Side-chain substitutions in a minibinder against a PemK-like protein

The site on this PemK-like protein from Hyphomicrobiales mixes nonpolar side chains, exposed strand backbone and positively charged arginines and lysines. A binder has to cover the nonpolar surface while giving any polar group it buries a partner in place of water. All structures and outcomes here come from computation, and none from measurement.

Target sequence: MKIPLSAPVGSIVAYEYLWHSQSGTRDDGEKTRPAVIVLSAVRDGSKEIVYCLGISHSEPKSHQRALPLPTKLLRYLGLSEEPSWAYTDQLNVFIWPGPDLRPASWLSSRPHTDDSCLIGHLPSDWFESLKMHLGESRQLGKLAAIKRSE

Starting binder, 65 residues: QFLFMPKIKTEEDKEKYIKLAKEYFEDYWLNGKGASKGEVVNLSSDDEEVMKLDDAIFILIFYLN

Backbone model:
């Protein structure tokens, strides 16, 4: 599997995401799912630290926060067209490239996914809406970060 | 309601805050100031180190390209 040298902020990768609700009982994510890279930060000569959020077919409960993905976007990404939400109330934090990255072909029908973790790049306007939603989750005190492996 | 951009007035200010945020970000996650593997960090915590992390995350999200 080819992994990009730098984390592609604003893109979706196949990732073994660990949910906040499962972090007390699991060391690893339950399964591979689409995850959005929302932040990458690196200093010269240092490790690249990445924040991602998970996408799920589970509709958010009243205490959760998530932004729905348009069906057209799911189709563009070659993902399942079932209703899907990007959860903005939690993040996974890891060092790029992490051991939980998976082949994009496990989740997406898009061409050239067989040897990459990259599912696709998000439209800029939707990614900006996602960042705004994430900022709102922070302001409401409804944002947690879960540290993954180094 | 979504808030608009903070009042950073110059590119020099922006570069300063990005640099500080990256340094703190690295210290927290890599240099032993922060969470163990699998640990959950609630970003609304009153813990001084978590408050700095929260600031750093959002400076980087909104100002780093």
């Amino acid at each position: 599997m080819k992994i990009p040298l730098s984390a592609p902020v604003g893109s979706i990768v196949a990732y073994e995401y660990l949910w906040h609700s499962q972090s007390g009982t699991r060391d690893d994510g339950e399964k591979t799912r689409p995850a959005v890279i929302v932040l990458s930060a690196v200093r010269d000569g240092s490790k690249e630290i990445v924040y991602c959020l998970g996408i799920s077919h589970s509709e958010p409960k009243s205490h959760q926060r998530a932004l729905p993905l348009p069906t057209k976007l799911l189709r563009y990404l070659g993902l399942s067209e079932e209703p899907s939400w990007a959860y903005t109330d939690q993040l996974n934090v890891f060092i790029w490239p992490g051991p939980d990255l998976r082949p994009a072909s496990w989740l997406s029908s898009r061409p050239h996914t067989d040897d990459s973790c990259l599912i696709g790049h998000l439209p800029s306007d939707w990614f900006e809406s996602l960042k705004m939603h994430l900022g709102e989750s922070r302001q409401l005190g409804k944002l947690a970060a879960i540290k993954r492996s180094e | 309601q979504f808030l608009f951009m903070p009042k950073i007035k110059t590119e020099e200010d922006k570069e300063k805050y990005i640099k500080l945020a990256k340094e703190y970000f690295e210290d927290y996650w890599l240099n032993g100031k922060g969470a163990s593997k699998g640990e959950v960090v609630n970003l609304s915590s009153d813990d001084e180190e978590v408050m700095k992390l929260d600031d750093a995350i959002f400076i980087l999200i909104f100002y780093l390209n």

The binder's first helix sets Phe25, Trp29 and Leu30 around target Ile49, with Glu26 reaching target Arg43. Its short strand and flanking loops hydrogen-bond to the backbone of target Leu143, Ala145 and Lys147. Its second helix lies across target Leu39, Lys131, Leu134 and Arg138. Each variant is made from and compared with the baseline, the best design so far, which is initially this one.

The first variant changes glutamate 23 to aspartate, leucine 43 to valine and aspartate 54 to leucine, and it scores far below the baseline. Originally, binder Glu23 touches target Arg43, binder Leu43 rests on target Leu143, and binder Asp54 forms a salt bridge with target Arg138. The variant has no reliable placement on the target, so its contacts are unknown and the three substitutions cannot be judged separately.

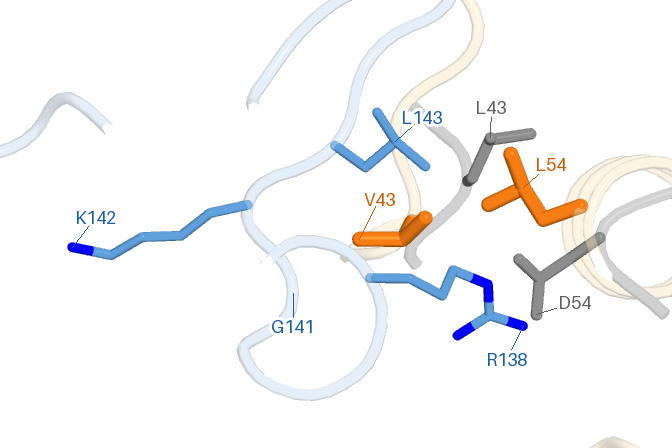
Leucine 43 to valine and aspartate 54 to leucine near target Arg138 and Leu143, with old side chains gray, new ones orange and target residues blue. The close-ups each come from a single predicted structure, whose polar contacts are dashed; the discussion ignores those that don't recur across predictions.

Changing leucine 43 to aspartate alone has a strongly negative predicted effect. The leucine meets target Leu143 through both a backbone hydrogen bond and nonpolar contact, whereas the aspartate variant yields no dependable complex. A charge probably costs too much to desolvate against this nonpolar neighbor.

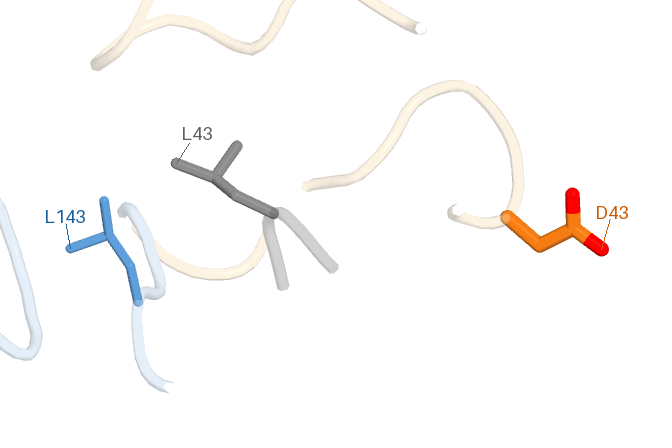
Leucine 43 to aspartate beside target Leu143, with the variant overlaid on the baseline pose.

Phenylalanine 58 to valine scores level with the baseline, which stays. The ring spans target Leu134, Arg138 and Leu143, while valine reaches only Arg138, and binder Asp55 loses its salt bridge to that arginine. The contacts do not explain why these losses are tolerated.

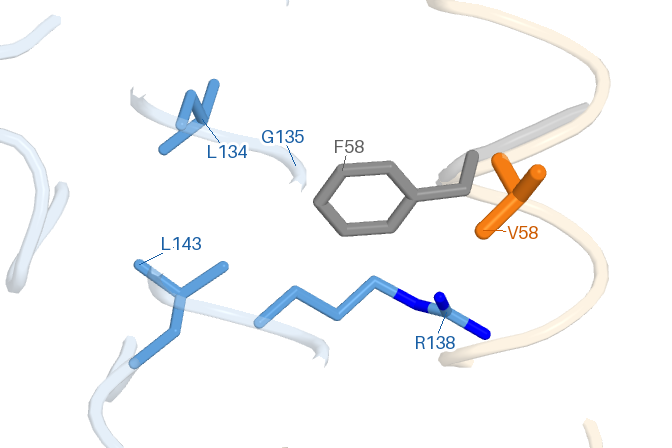
Phenylalanine 58 to valine among target Leu134, Arg138 and Leu143.

A variant combining glutamate 23 to glutamine, leucine 30 to tyrosine and glycine 38 to aspartate is less likely to bind, by the model. In the baseline, Glu23 touches target Arg43, Leu30 lies against target Ile49 and Ile95, and Gly38 bonds to the backbone of target Lys147. The new arrangement is uncertain. Tyrosine could crowd the isoleucines, or aspartate could restrict a loop that relies on glycine's flexibility, but neither is tested alone.

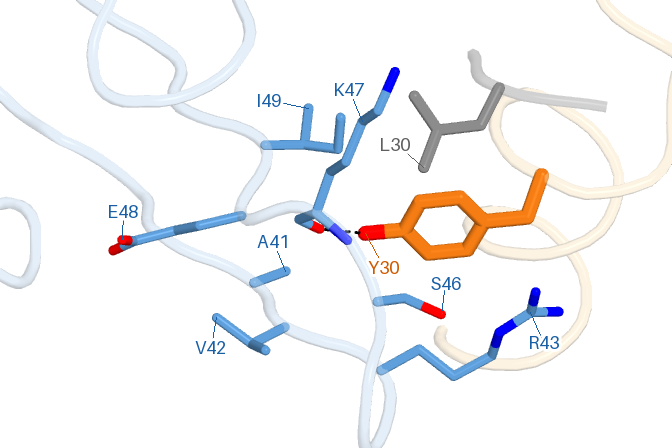
Leucine 30 to tyrosine near target Ser46, Lys47 and Ile49.

With asparagine 42 to alanine, the design underperforms by a wide margin in silico. This binder strand residue only grazes target Gly141, Leu143 and Ala144, yet the alanine variant cannot be placed with confidence. Such light contacts do not account for the drop.

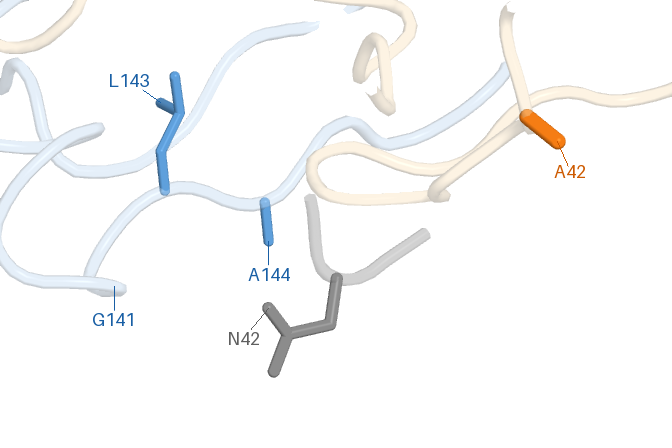
Asparagine 42 to alanine near target Gly141, Leu143 and Ala144, overlaid on the baseline pose.

Together, isoleucine 18 to lysine, tryptophan 29 to phenylalanine and isoleucine 57 to leucine score far below the baseline. Binder Ile18 has no lasting target contact, and binder Ile57 touches target Tyr51. Binder Trp29 nestles among target Ile49, Tyr51, Val93, Ala145 and Lys147 and hydrogen-bonds to Tyr51. Phenylalanine is smaller and lacks the indole NH, a plausible liability, but no trustworthy pose emerges and the other substitutions may contribute.

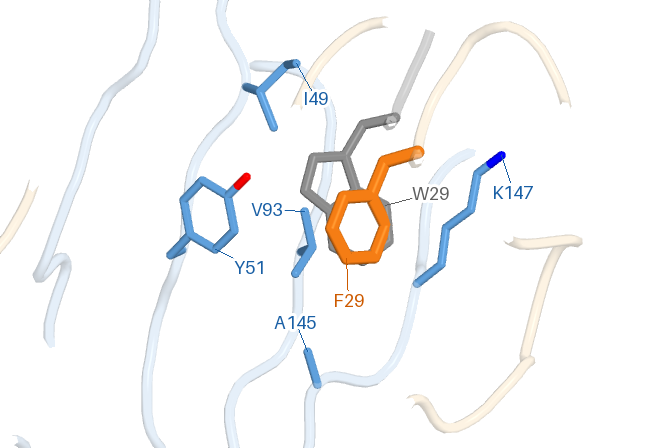
Tryptophan 29 to phenylalanine among target Ile49, Tyr51, Val93 and Lys147.

For glutamate 26 to tyrosine, valine 41 to glutamine and phenylalanine 58 to tryptophan, the combined predicted effect is negative. Binder position 26 trades its salt bridge with target Arg43 and hydrogen bond to Ser46 for bonds to the backbone of target Ala41, Arg43 and Lys47, plus broad contact along that loop. Binder Gln41 keeps the backbone pairing with target Ala145, while binder Trp58 gains target Gly135 and loses Leu143. The lost charge pair may matter, though it is not isolated, and the added contacts do not make a better design.

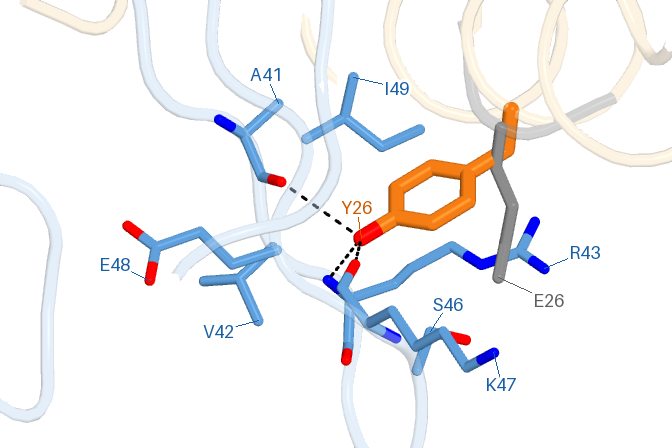
Glutamate 26 to tyrosine beside target Ala41, Arg43, Ser46 and Lys47.

Isoleucine 61 to lysine leaves the design much less likely to bind, by the model. From the second helix, the isoleucine leans on target Leu39 and Lys131, and with lysine there the binder finds no convincing position. A positive charge is probably unwelcome between a nonpolar side chain and another lysine.

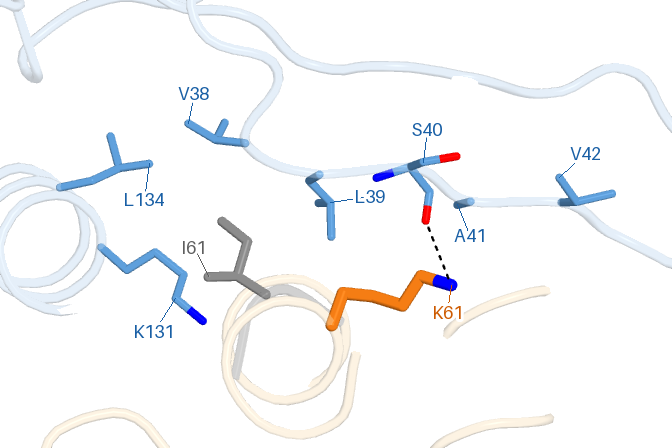
Isoleucine 61 to lysine near target Leu39, Lys131 and Leu134.

Changing lysine 22 to arginine has a neutral predicted effect and is not kept. Both binder residues lie against target Arg43, but arginine lacks the lysine's hydrogen bond to the backbone of target Val42. That bond appears dispensable here.

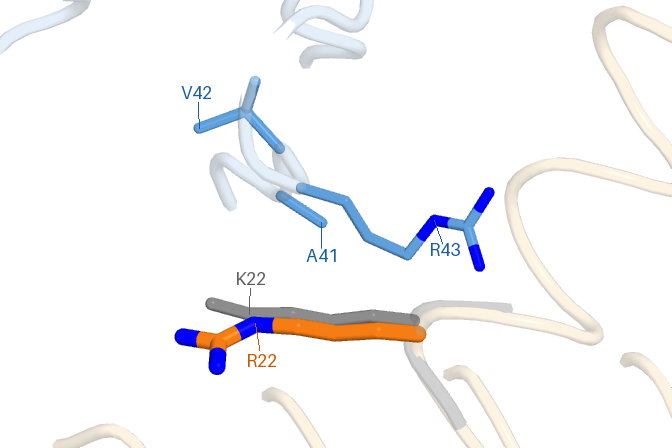
Lysine 22 to arginine beside target Ala41, Val42 and Arg43.

The variant with lysine 22 to leucine, tryptophan 29 to phenylalanine and leucine 30 to lysine underperforms in silico. Binder Leu22 touches target Ala41 and Arg43. Binder Phe29 still meets target Val93 and Lys147 but gives up Ile49, Tyr51, Ala145 and the tryptophan's hydrogen bonds, and binder Lys30 lets go of target Ile49 and Ile95. Uncovering this largely nonpolar patch is a likely cause, although each substitution's share is unknown.

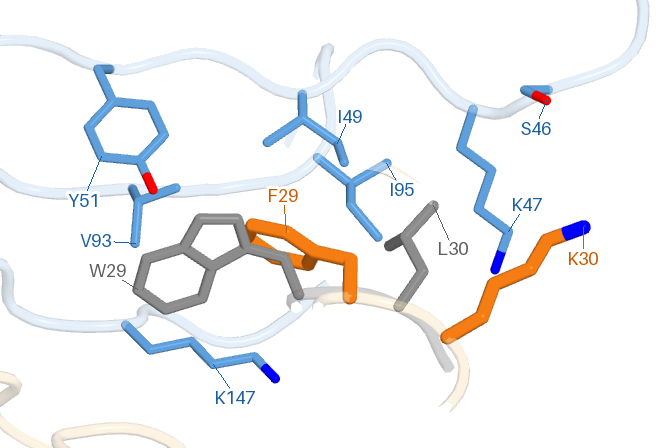
Tryptophan 29 to phenylalanine and leucine 30 to lysine near target Ile49, Tyr51, Val93 and Ile95.

Aspartate 54 to alanine scores far above the starting design and becomes the baseline. Alanine still touches target Arg138, without the salt bridge. Binder Ser44 gains hydrogen bonds to the backbone of target Arg138 and Lys142, and binder Leu43 reaches target Ala145, while binder Lys22 and Glu23 slip off target Arg43. Since binder Asp55 already pairs with Arg138, a second carboxylate may cost more in desolvation than it returns. Alanine also favors a helix, and its small size may let the neighboring binder loop settle closer. The earlier leucine here came with other substitutions, so it does not establish a size limit.

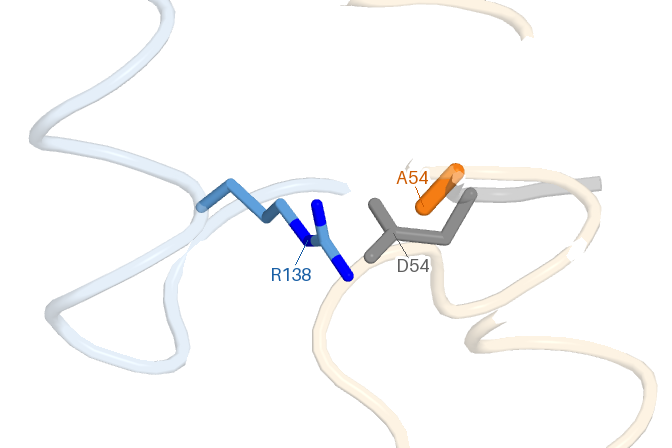
Aspartate 54 to alanine beside target Arg138.

On the Ala54 baseline, asparagine 42 to aspartate makes no appreciable predicted difference and is set aside. Either residue only brushes target Leu143 and Ala144. Given the result for alanine on the earlier baseline, a short polar side chain may support the binder's local shape.

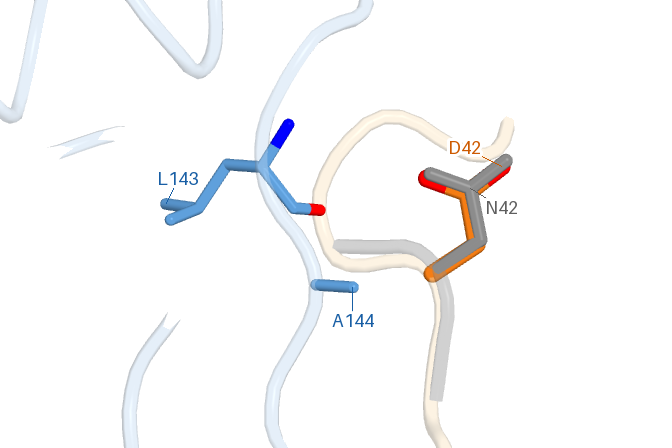
Asparagine 42 to aspartate near target Leu143 and Ala144.

Phenylalanine 2 to glutamine performs about as well in silico as the baseline, which is retained. Near the binder's amino terminus, contact shifts from target Gly135 to Met132 on the same helix. An aromatic ring seems unnecessary at this position.

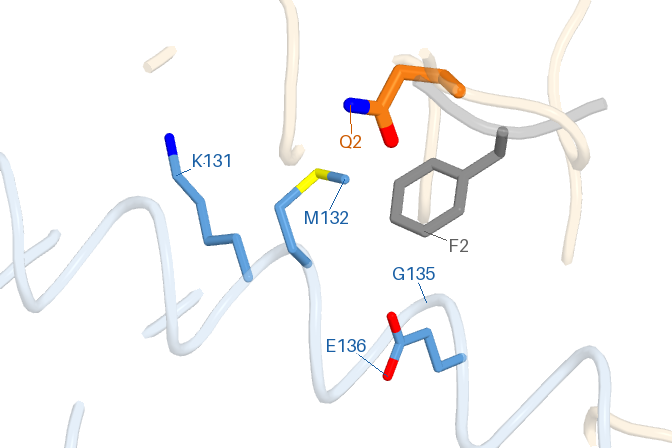
Phenylalanine 2 to glutamine near target Met132 and Gly135.

With phenylalanine 25 to isoleucine, the design is more likely to bind, by the model, and the substitution joins Ala54 in the baseline. The ring touches target Leu39, Ala41, Ile49 and Tyr51, whereas isoleucine touches only Ala41. However, binder Lys22 and Glu23 regain target Arg43, and binder Leu30 adds target Lys47. A smaller nonpolar side chain may let the first helix sit better against the target loop.

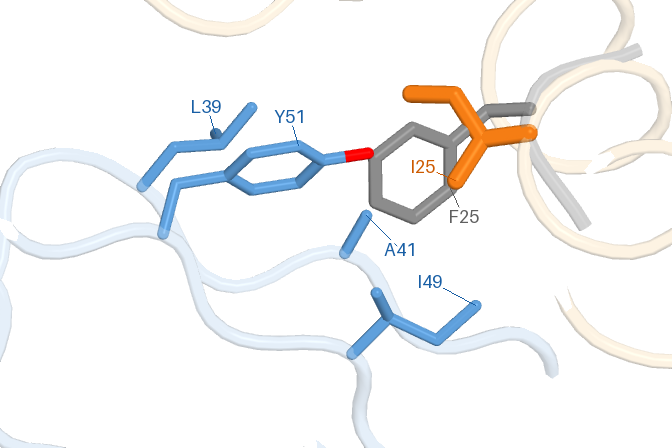
Phenylalanine 25 to isoleucine among target Leu39, Ala41, Ile49 and Tyr51.

Valine 41 to isoleucine scores on a par with this baseline and is not carried forward. The backbone hydrogen bond to target Ala145 persists, though binder Lys22 loses touch with target Arg43. Position 41 seems to act through its main chain, leaving the extra carbon little to do.

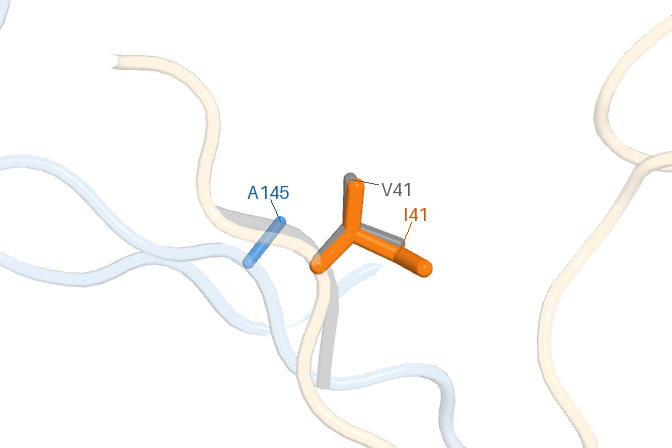
Valine 41 to isoleucine beside target Ala145.

Combining alanine 35 to tryptophan, phenylalanine 58 to isoleucine and isoleucine 61 to tryptophan has a large negative predicted effect. Binder Trp35 lies against target Lys147 without the former backbone hydrogen bond. Binder Ile58 keeps only target Arg138, binder Trp61 moves from target Leu39 and Lys131 to Leu134, and binder Phe62 loses target Lys131 and Met132. New contacts, including a salt bridge from binder Lys37 to target Asp28, do not compensate. Because valine is tolerated at 58 on the starting design, bulk at 61 displacing the second helix is a reasonable but unproven explanation.

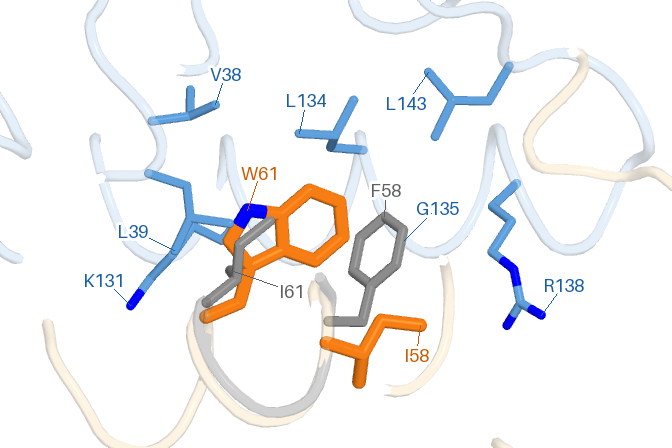
Isoleucine 61 to tryptophan and phenylalanine 58 to isoleucine near target Leu39, Lys131, Leu134 and Arg138.

Asparagine 42 to aspartate, now made on the baseline carrying Ile25, scores about the same, and asparagine stays. Contact with target Leu143 and Ala144 remains marginal, so the added charge appears tolerable in both backgrounds.

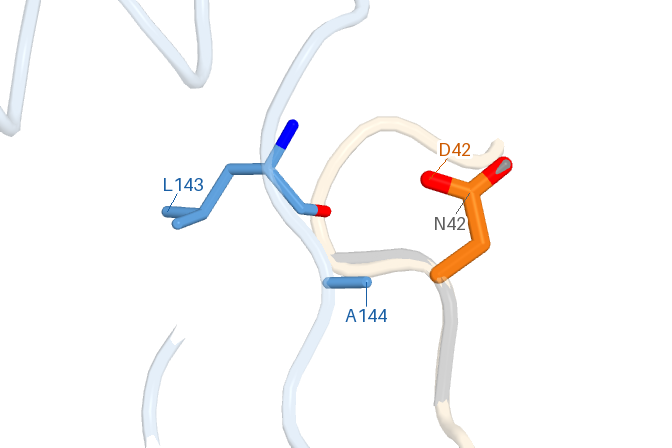
Asparagine 42 to aspartate alongside target Leu143 and Ala144.

Changing serine 36 to lysine leaves the design about as likely to bind, by the model, and the baseline stands. Both residues merely skim target Lys147 from a binder loop. The new charge probably stays in solvent.

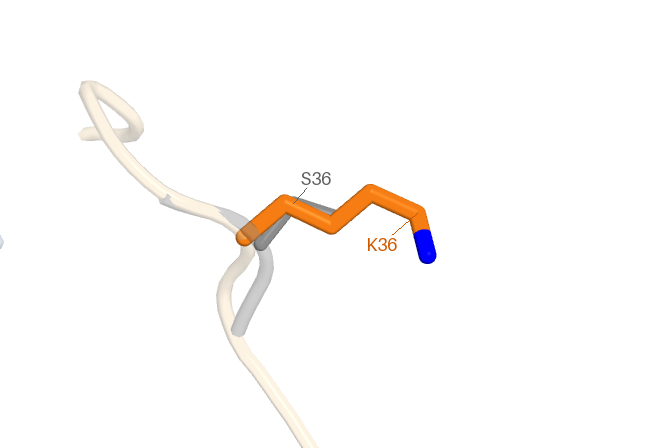
Serine 36 to lysine, with no target residue near enough to be drawn.

A variant with leucine 3 to phenylalanine, leucine 43 to phenylalanine and isoleucine 57 to phenylalanine outperforms the baseline in silico, and all three are kept. Binder position 3 loses its contacts with target Gly135 and Gln139. Binder Phe43 preserves the backbone bond to target Leu143 and the contacts with Leu143 and Ala145, and adds Arg138. Binder Phe57 extends from target Tyr51 to Leu39, Leu91 and Leu134. Elsewhere, binder Ile61 gains target Val38, while losses include the bond from binder Ser44 to the backbone of target Arg138. Fuller nonpolar coverage at 43 and 57 is a plausible reason for the gain, but no substitution is isolated.

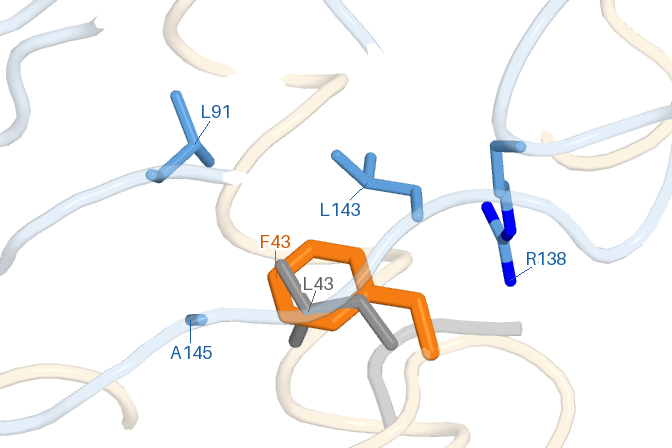
Leucine 43 to phenylalanine among target Leu91, Arg138, Leu143 and Ala145.

This variant is the best overall, differing from the start by Phe3, Ile25, Phe43, Ala54 and Phe57. It scores far above the starting design, and its interface is predicted with confidence.

Final binder: QFFFMPKIKTEEDKEKYIKLAKEYIEDYWLNGKGASKGEVVNFSSDDEEVMKLADAFFILIFYLN

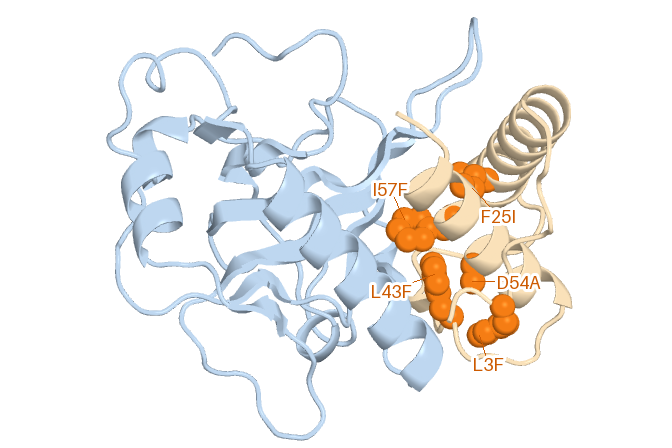
The whole final complex, with the target pale blue, the binder pale orange and side chains that differ from the start as orange spheres.

The predictions favor a binder that covers the target's nonpolar strand surface with well-fitted side chains. On the first helix, that means isoleucine over phenylalanine at 25, against target Ala41 and Ile49. The best design also retains Trp29 hydrogen-bonded to target Tyr51, Leu30 against target Ile49 and Ile95, and Glu26 paired with target Arg43, although these positions are varied only in combinations. Binder Glu39, Val41 and Phe43 pair through the backbone with target Lys147, Ala145 and Leu143, with a large nonpolar residue favored at 43 and asparagine or aspartate at 42. On the second helix, the favored arrangement is alanine at 54 beside an Asp55 that pairs with target Arg138, isoleucine at 61, and phenylalanine at 57 in company with Phe3 and Phe43.

The predictions argue against aspartate at binder positions 43 and 54, lysine at 61 and alanine at 42, and less certainly against shrinking Trp29, replacing Leu30 or enlarging Ile61. Binder positions 2, 22, 36, 41 and 58 tolerate the single substitutions tried. In these models an extra salt bridge or a broader contact is not always an advantage, so a side chain is best judged by how the whole interface settles around it.